Fitting a nanobody to an acidic and aromatic protein surface

A surface that mixes charged and greasy side chains poses an awkward problem: a binder must cover the nonpolar parts without cutting the polar groups off from both water and a partner. Here that surface belonged to a methylated-DNA-[protein]-cysteine S-methyltransferase DNA binding domain-containing protein from a Gemmatimonadaceae bacterium. A target loop presented R72, E74, I75 and L76, the following helix presented E80, E81, T84, W85, Q88 and V89, and Q16 and Q18 lay alongside.

The target sequence was: MPDHTVDSILDTLATQRQRATYAAVAGVVNTAPRTLMQGRPRDPHHSWIVSKRTGQPTGYPDDQVAAELTERPEILGSREELLTWLSQVQ

The starting nanobody was: QVKLQESGGGLVQPGGSLRLSCASSVPISSFWYMGWYRQAPGKQRELVAGIFVSGRTNYADSVKGRFTISRDDAKNTVFLQMNSLTTEDTAVYYCNARGFVNNRQQDYWGQGTQVTVSS

A model of the two together, with the target as the first chain:
């Protein structure tokens, strides 16, 4: 089975309209949260990874955040939670 | 078929307590998240408390310190202990569970239980 990548996680989050924190995603892909999104565009597709403190993606213009971002109020907050969620999608 | 059944609602005086239960027809470990929402007349449905399969909980600011969500996997039941109730807590309370059907997130809802806080 292929490992999860930032791109594969983003595709799943966007499809399911589900937020996850930088720490949760970084934990799954084994990288530092601060560099997780380095070099990636700030557009609606990438806006599903969010700050735990604000529930919003860091440094995005308002018009580049997914319109449905807060439709689901809960946020996947840890590696364990995100891995369990990803396993249940299938 | 997933079925969620709430119980424990009723009429209570301000300052009182109630304990809501939500029984599931399937193991609650099947859901990555379960929670309680409420809807008062003229208001939108709002999250009250939730619990992840990990055991981590989250609460609306208005209920923190007064309400406690818990789960009992052996009984396939999630509970909401509500203490120090005020008239602002009057609402229909709905149990919610989240899983997946055909690779899509699926919400399951109970029919709701009325909580009325009145002197």
């Amino acid at each position: 089975m292929p490992d999860h990548t930032v791109d594969s996680i983003l595709d799943t989050l966007a499809t399911q309209r589900q937020r996850a924190t930088y720490a949760a995603v970084a934990g799954v892909v084994n990288t530092a949260p601060r560099t997780l999104m380095q070099g990636r565009p700030r557009d609606p597709h990438h806006s599903w990874i969010v700050s735990k403190r604000t529930g919003q993606p860091t440094g995005y213009p308002d018009d580049q955040v997914a319109a449905e971002l807060t439709e689901r109020p809960e946020i996947l907050g840890s590696r364990e939670e995100l891995l369990t969620w990803l396993s249940q999608v299938q | 078929q997933v079925k969620l059944q709430e119980s424990g609602g009723g009429l209570v005086q301000p300052g009182g307590s109630l304990r809501l239960s939500c029984a599931s027809s399937v193991p609650i470990s099947s859901f990555w998240y379960m929670g309680w929402y409420r809807q008062a007349p003229g208001k939108q449905r709002e999250l009250v408390a939730g619990i992840f399969v990990s055991g981590r909980t989250n609460y609306a600011d208005s209920v923190k310190g007064r309400f406690t969500i818990s789960r009992d996997d052996a009984k396939n039941t999630v509970f909401l202990q509500m203490n120090s109730l005020t008239t602002e807590d009057t609402a229909v309370y709905y149990c919610n569970a989240r899983g997946f059907v055909n690779n899509r997130q699926q919400d399951y809802w109970g029919q709701g239980t009325q909580v009325t806080v009145s002197s």

Residues are numbered sequentially along each chain, with no antibody numbering scheme. All structures and changes in binding were computed, and none was checked by measurement.

In the starting model, the binder's W32 in CDR1 lay against the target's Q18, E74, L76 and W85. From CDR2, S54 and R56 engaged the target's E81. From CDR3, F100 and Q105 flanked the target's W85, while R98 and D107 formed salt bridges with its E74 and R72, respectively. Every replacement below was made in the binder, on the running best, which at first was the starting design.

The first variant combined R56K and R104S, and its predicted effect was to reduce binding greatly. R56 had formed a salt bridge with the target's E81 and a hydrogen bond to the I75 backbone, whereas R104 only grazed Q16. Lysine keeps the charge but lacks arginine's broad guanidinium group, so it may not serve both partners. The variant could not be placed reliably, and neither replacement could be blamed alone.

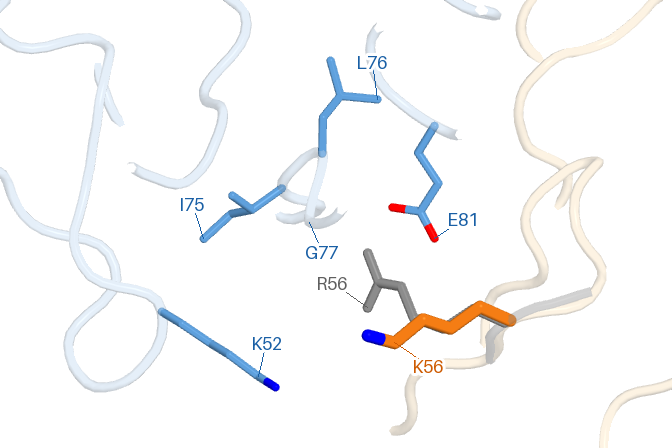
R56K laid onto the earlier design's pose near target I75, L76 and E81, with the old side chain gray, the new one orange and target residues blue. These views use one predicted model apiece and draw its polar contacts as dashes; the description keeps to bonds found in a majority of the models.

R98K, in CDR3, gave a binder predicted to bind more strongly than the running best. Arginine had paired with the target's E74 while sitting near the like-charged R72. Lysine rested against E74 without the salt bridge and was still close to R72, so the contacts did not explain the gain. R98K was carried forward.

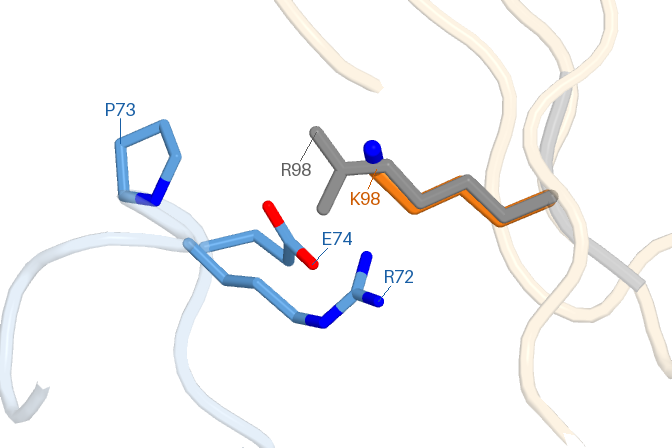
R98K beside target R72, P73 and E74.

With Y33K and Q105T, the binder was expected to hold the target far more loosely. Y33 in CDR1 had leaned on the target's E74, and Q105 had hydrogen-bonded to Q16 and Q18 while touching R72 and W85. No dependable model of the complex emerged. Threonine may be too short to span that network, though losing the tyrosine ring could also have mattered.

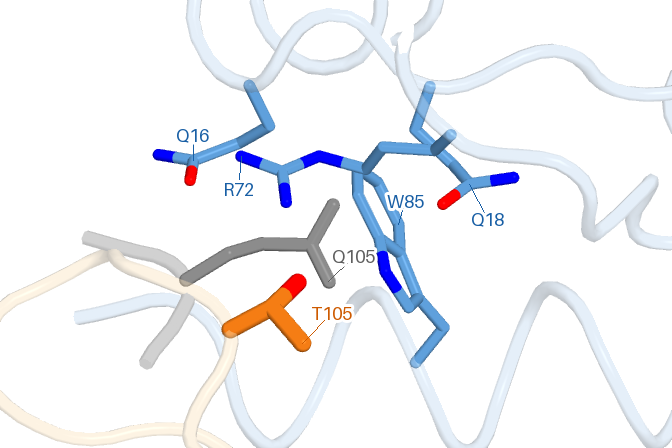
Q105T among target Q16, Q18, R72 and W85.

F52Y, in CDR2, left predicted binding about as it was. Phenylalanine had touched the target's L76 and E81; tyrosine touched I75 and E81 and added a hydrogen bond to the I75 backbone. Elsewhere, the binder's D107 lost its salt bridge to the target's R72, so gains and losses may have cancelled. The running best stayed.

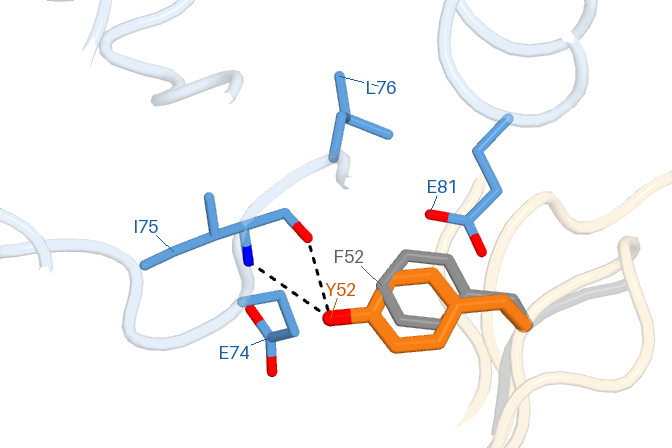
F52Y near target E74, I75, L76 and E81.

F100Y was predicted to be strongly affinity-reducing. The phenylalanine had nestled among the target's Q16, W85, Q88 and V89. Tyrosine adds only a hydroxyl, yet this variant had no trustworthy placement, leaving no new contacts to explain the loss.

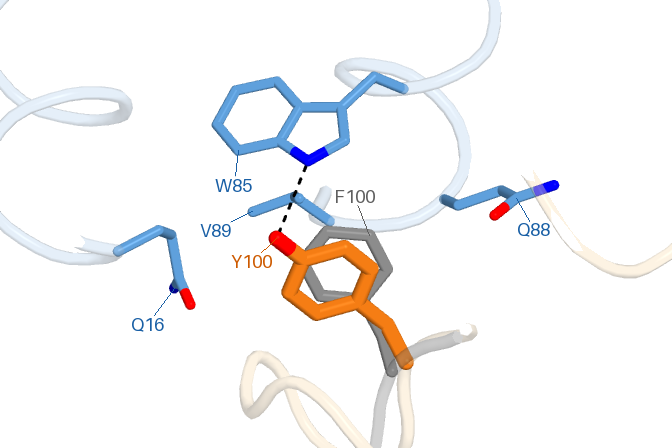
F100Y with target Q16, W85, Q88 and V89.

The computed effect of R56K with D107E was a large drop in binding. K56 paired with the target's E80, giving up arginine's hold on E81 and the I75 backbone. E107 kept the salt bridge to the target's R72, but its longer side chain brought negative charge near E74. Either change could have hurt, although both losing variants with R56K were consistent with a preference for arginine.

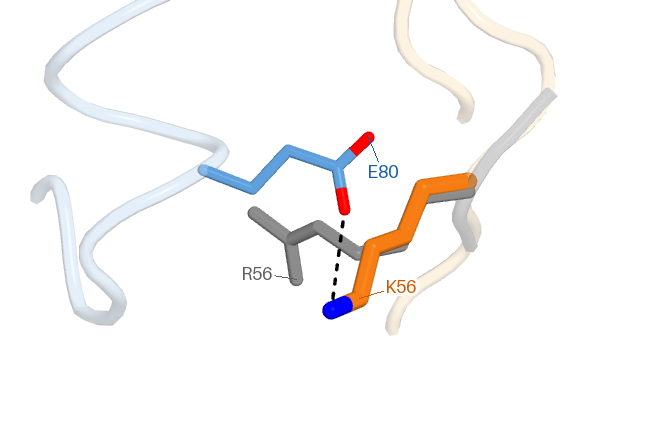
R56K near target E80, with the old binder laid onto the new pose.

F100L produced a binder predicted to bind much more weakly than the running best. Leucine is still hydrophobic, but it lacks the flat ring that had met the target's W85 and its neighbours. No convincing complex was found, which suggested that greasiness alone was insufficient here.

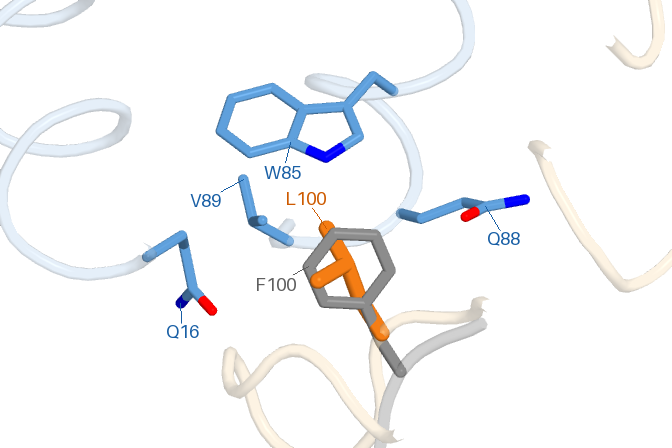
F100L with target Q16, W85, Q88 and V89.

Once F31I and Y33I were made together in CDR1, the binder was modelled as binding more tightly. F31 had brushed the target's Q88, and I31 brushed both T84 and Q88. I33 preserved tyrosine's contact with E74. Nearby, the binder's W32 gained contact with the target's T84, V53 reached E80 and E81, and K98 moved away from R72 and E74. The smaller side chains may have let the loops settle against the helix. Both were carried forward, with the credit shared.

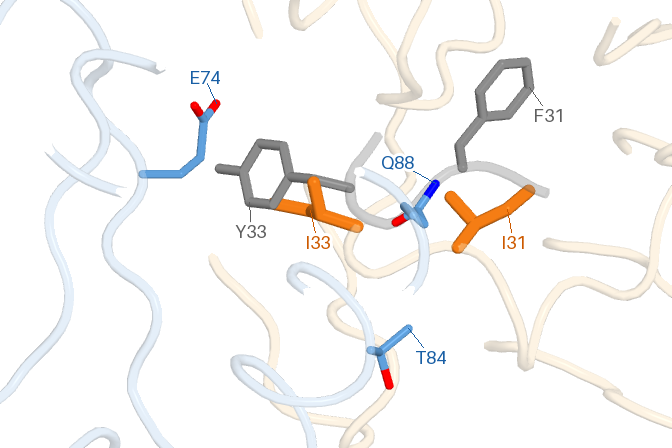
Y33I and F31I near target E74, T84 and Q88.

S30H with N103L made essentially no difference to predicted binding. Histidine, like serine, only skimmed the target's T84 and Q88. L103 in CDR3 lost asparagine's side-chain hydrogen bond to the target's Q16, kept the backbone one and gained contact with V89. This looked like an even trade of polar for nonpolar contact, and the pair was not kept.

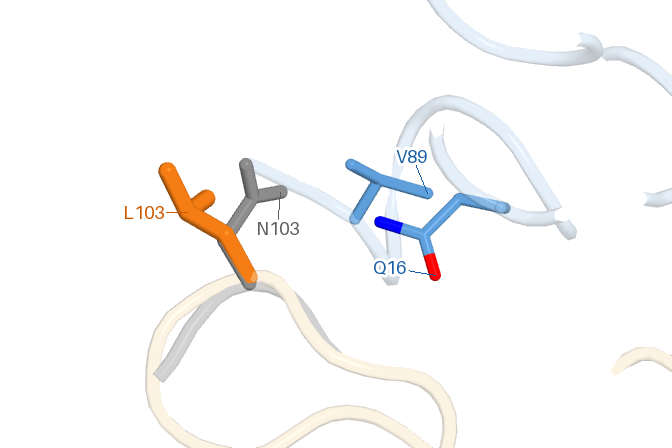
N103L beside target Q16 and V89.

W32L with F100H was computed to lower affinity sharply. W32 had stretched across the target's Q18, E74, L76, T84 and W85, and F100 had also lain against W85. Leucine offers less surface and histidine a smaller, more polar ring, so both probably covered this patch poorly. The variant could not be positioned with confidence.

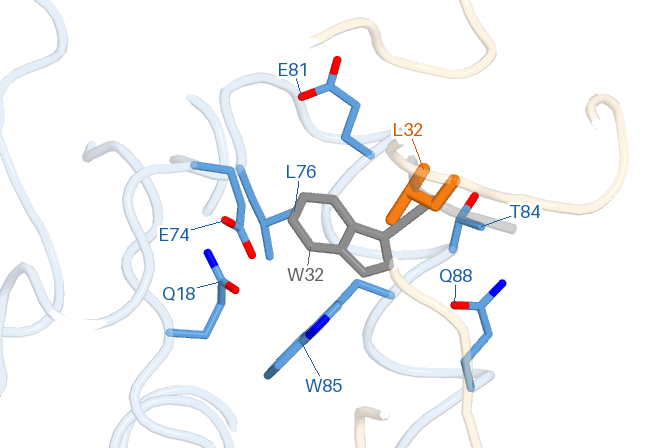
W32L among target Q18, E74, L76, T84, W85 and Q88.

The predicted effect of I31T was to weaken binding greatly. Isoleucine had only grazed the target's T84 and Q88, and threonine still grazed Q88. However, the binder's W32 lost T84 and V53 lost E80 and E81, the very contacts gained with the two isoleucines. New contacts with the target's P73 and E74 evidently did not compensate. Position 31 may therefore act indirectly, by shaping how its neighbours sit.

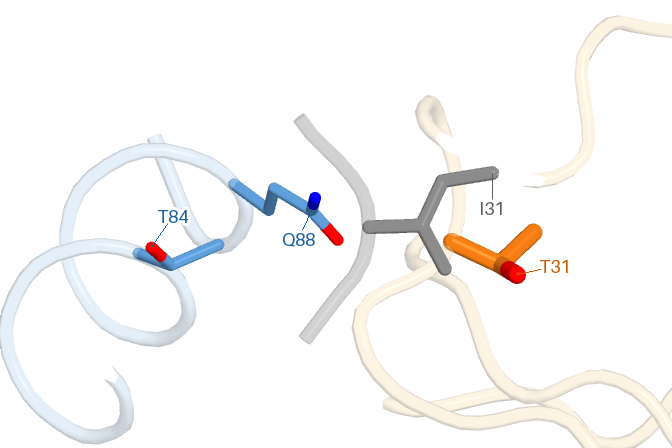
I31T near target T84 and Q88.

F52Y and F100Y together gave a binder predicted to bind more strongly than the running best. Y52 touched the target's E81, as phenylalanine had. Y100 kept the contacts with Q16, W85, Q88 and V89 and added a hydrogen bond to W85, a plausible source of the gain. Yet F52Y alone had been neutral and F100Y alone very damaging, both before the isoleucines arrived. The benefit apparently depended on the pairing, the altered CDR1 or both. The two tyrosines were carried forward.

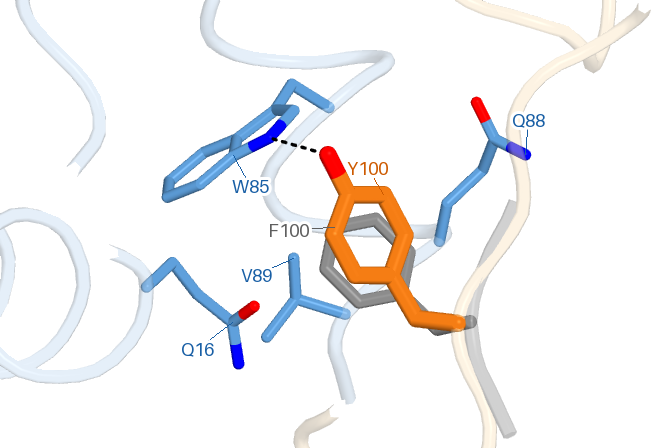
F100Y among target Q16, W85, Q88 and V89.

With W32Y and Y52F, the binder was expected to grip the target much more loosely. Y32 retained contact with the target's L76, T84 and W85 and hydrogen-bonded to E74, which tryptophan had simply rested against. F52 kept E81 and also touched E74. The contacts offered little explanation, though tryptophan's larger ring may have filled the space better, or Y52 may have mattered alongside Y100.

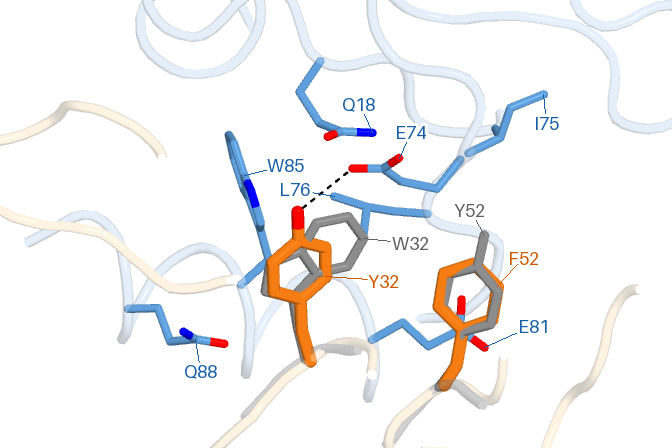
W32Y and Y52F near target E74, L76, E81 and W85.

V53N with Y100N cut predicted binding severely. N53 in CDR2 hydrogen-bonded to the target's T84 but lost valine's contacts with E80 and E81. N100 hydrogen-bonded to the Q88 backbone and still touched Q88 and V89, but no longer reached Q16 or W85. New hydrogen bonds apparently could not repay the lost surface contact.

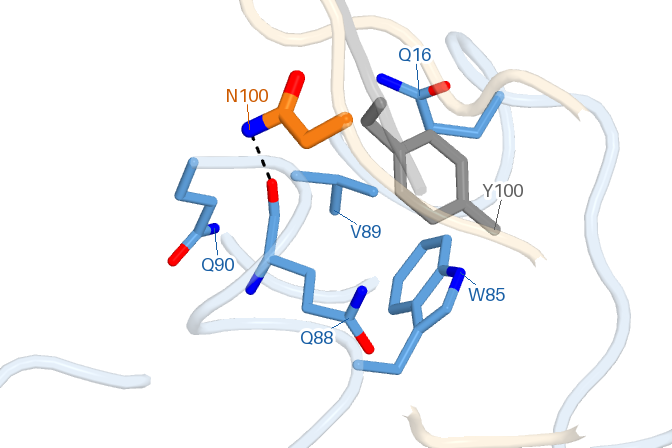
Y100N near target Q16, W85, Q88 and V89.

Y100V with N103K was predicted to be heavily affinity-reducing. Valine touched the target's Q88 and V89 but fell short of Q16 and W85. K103 kept the backbone hydrogen bond to Q16 and reached Q90. Since position 103 had tolerated leucine, the missing ring was the likelier cause, although it was not isolated. The binder's K98 gained a salt bridge to the target's E74, here as in the preceding variant, without rescuing either.

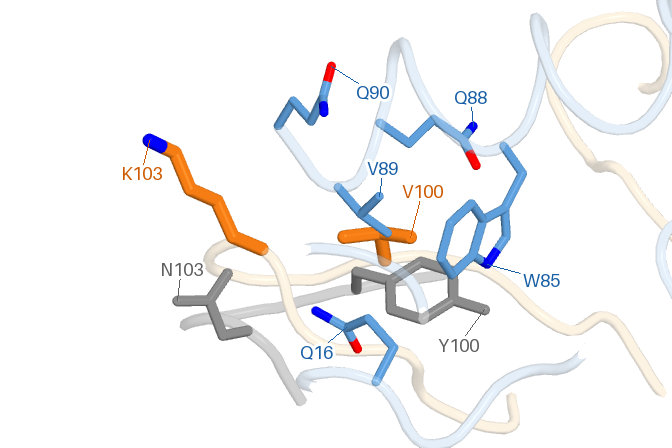
Y100V and N103K near target Q16, W85, Q88, V89 and Q90.

The computed effect of W32I with Y52W was a steep fall in binding. Isoleucine removed the broad ring that had covered the target's L76 and W85, while tryptophan added bulk where Y52 had met E81. No reliable complex was obtained, so a gap at one position and crowding at the other remained guesses.

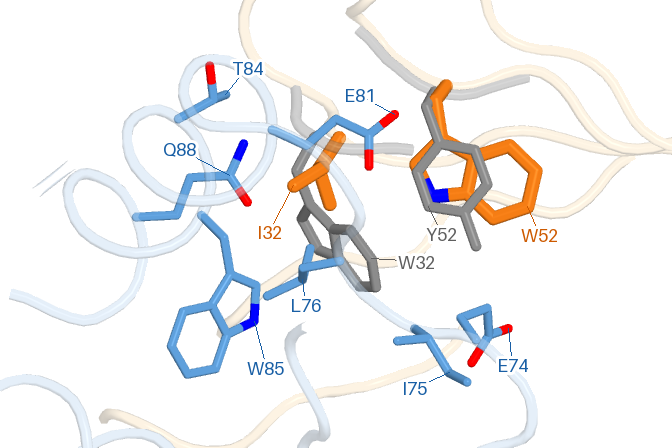
W32I and Y52W near target E74, L76, E81 and W85.

I31E with N103A gave a binder predicted to bind far more weakly than the running best, with no credible placement. I31 had lightly touched the target's T84 and Q88, and N103 had bonded to Q16 through its backbone, which alanine could also do. Suspicion therefore leaned toward the glutamate, a negative charge brought near an already acidic helix.

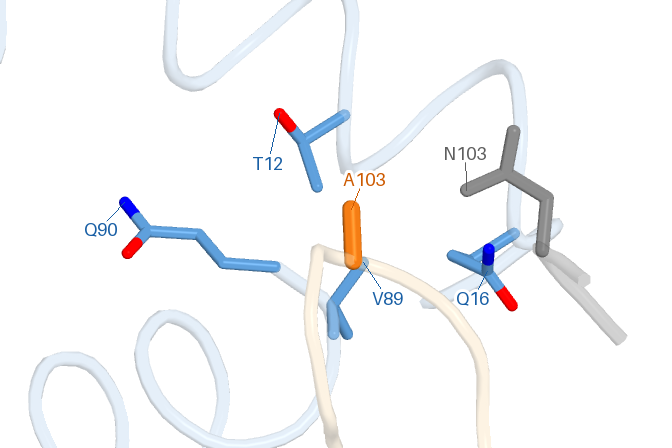
N103A laid onto the earlier design's pose near target T12, Q16, V89 and Q90.

The best design overall carried F31I, Y33I, F52Y, R98K and F100Y. It was predicted to bind far better than the start, with a confidently modelled interface.

Its sequence was: QVKLQESGGGLVQPGGSLRLSCASSVPISSIWIMGWYRQAPGKQRELVAGIYVSGRTNYADSVKGRFTISRDDAKNTVFLQMNSLTTEDTAVYYCNAKGYVNNRQQDYWGQGTQVTVSS

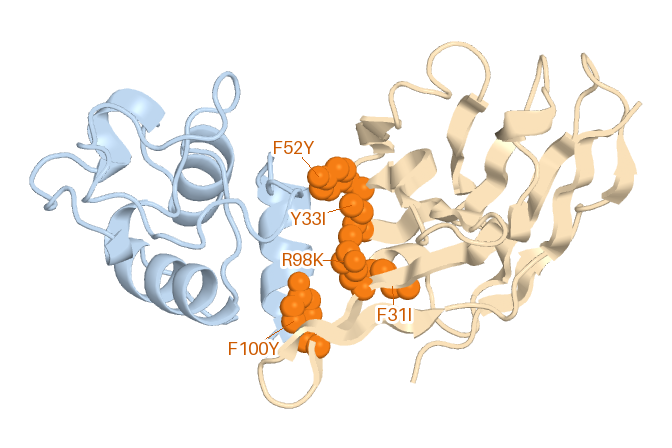
The whole final complex, with the target pale blue, the binder pale orange and side chains that differ from the start as orange spheres.

The predictions favored large aromatic side chains around the target's W85: tryptophan at binder position 32, and phenylalanine or tyrosine at 100, with tyrosine succeeding only alongside Y52 and the CDR1 isoleucines. Along the target's acidic helix, they favored V53 against E80, E81 and T84, S54 hydrogen-bonding to E81, and R56 bridging E81 and the I75 backbone, though S54 was never varied and the other two never alone. Isoleucine at 31, introduced with isoleucine at 33, seemed to support that arrangement. Lysine was preferred to arginine at 98, while 30 and 103 showed some tolerance. The changes to avoid, on these predictions, were smaller side chains at 32 or 100, polar or acidic ones at 31, and probably lysine at 56 or threonine at 105. Extra hydrogen bonds and salt bridges did not appear to make up for lost coverage of the target's helix.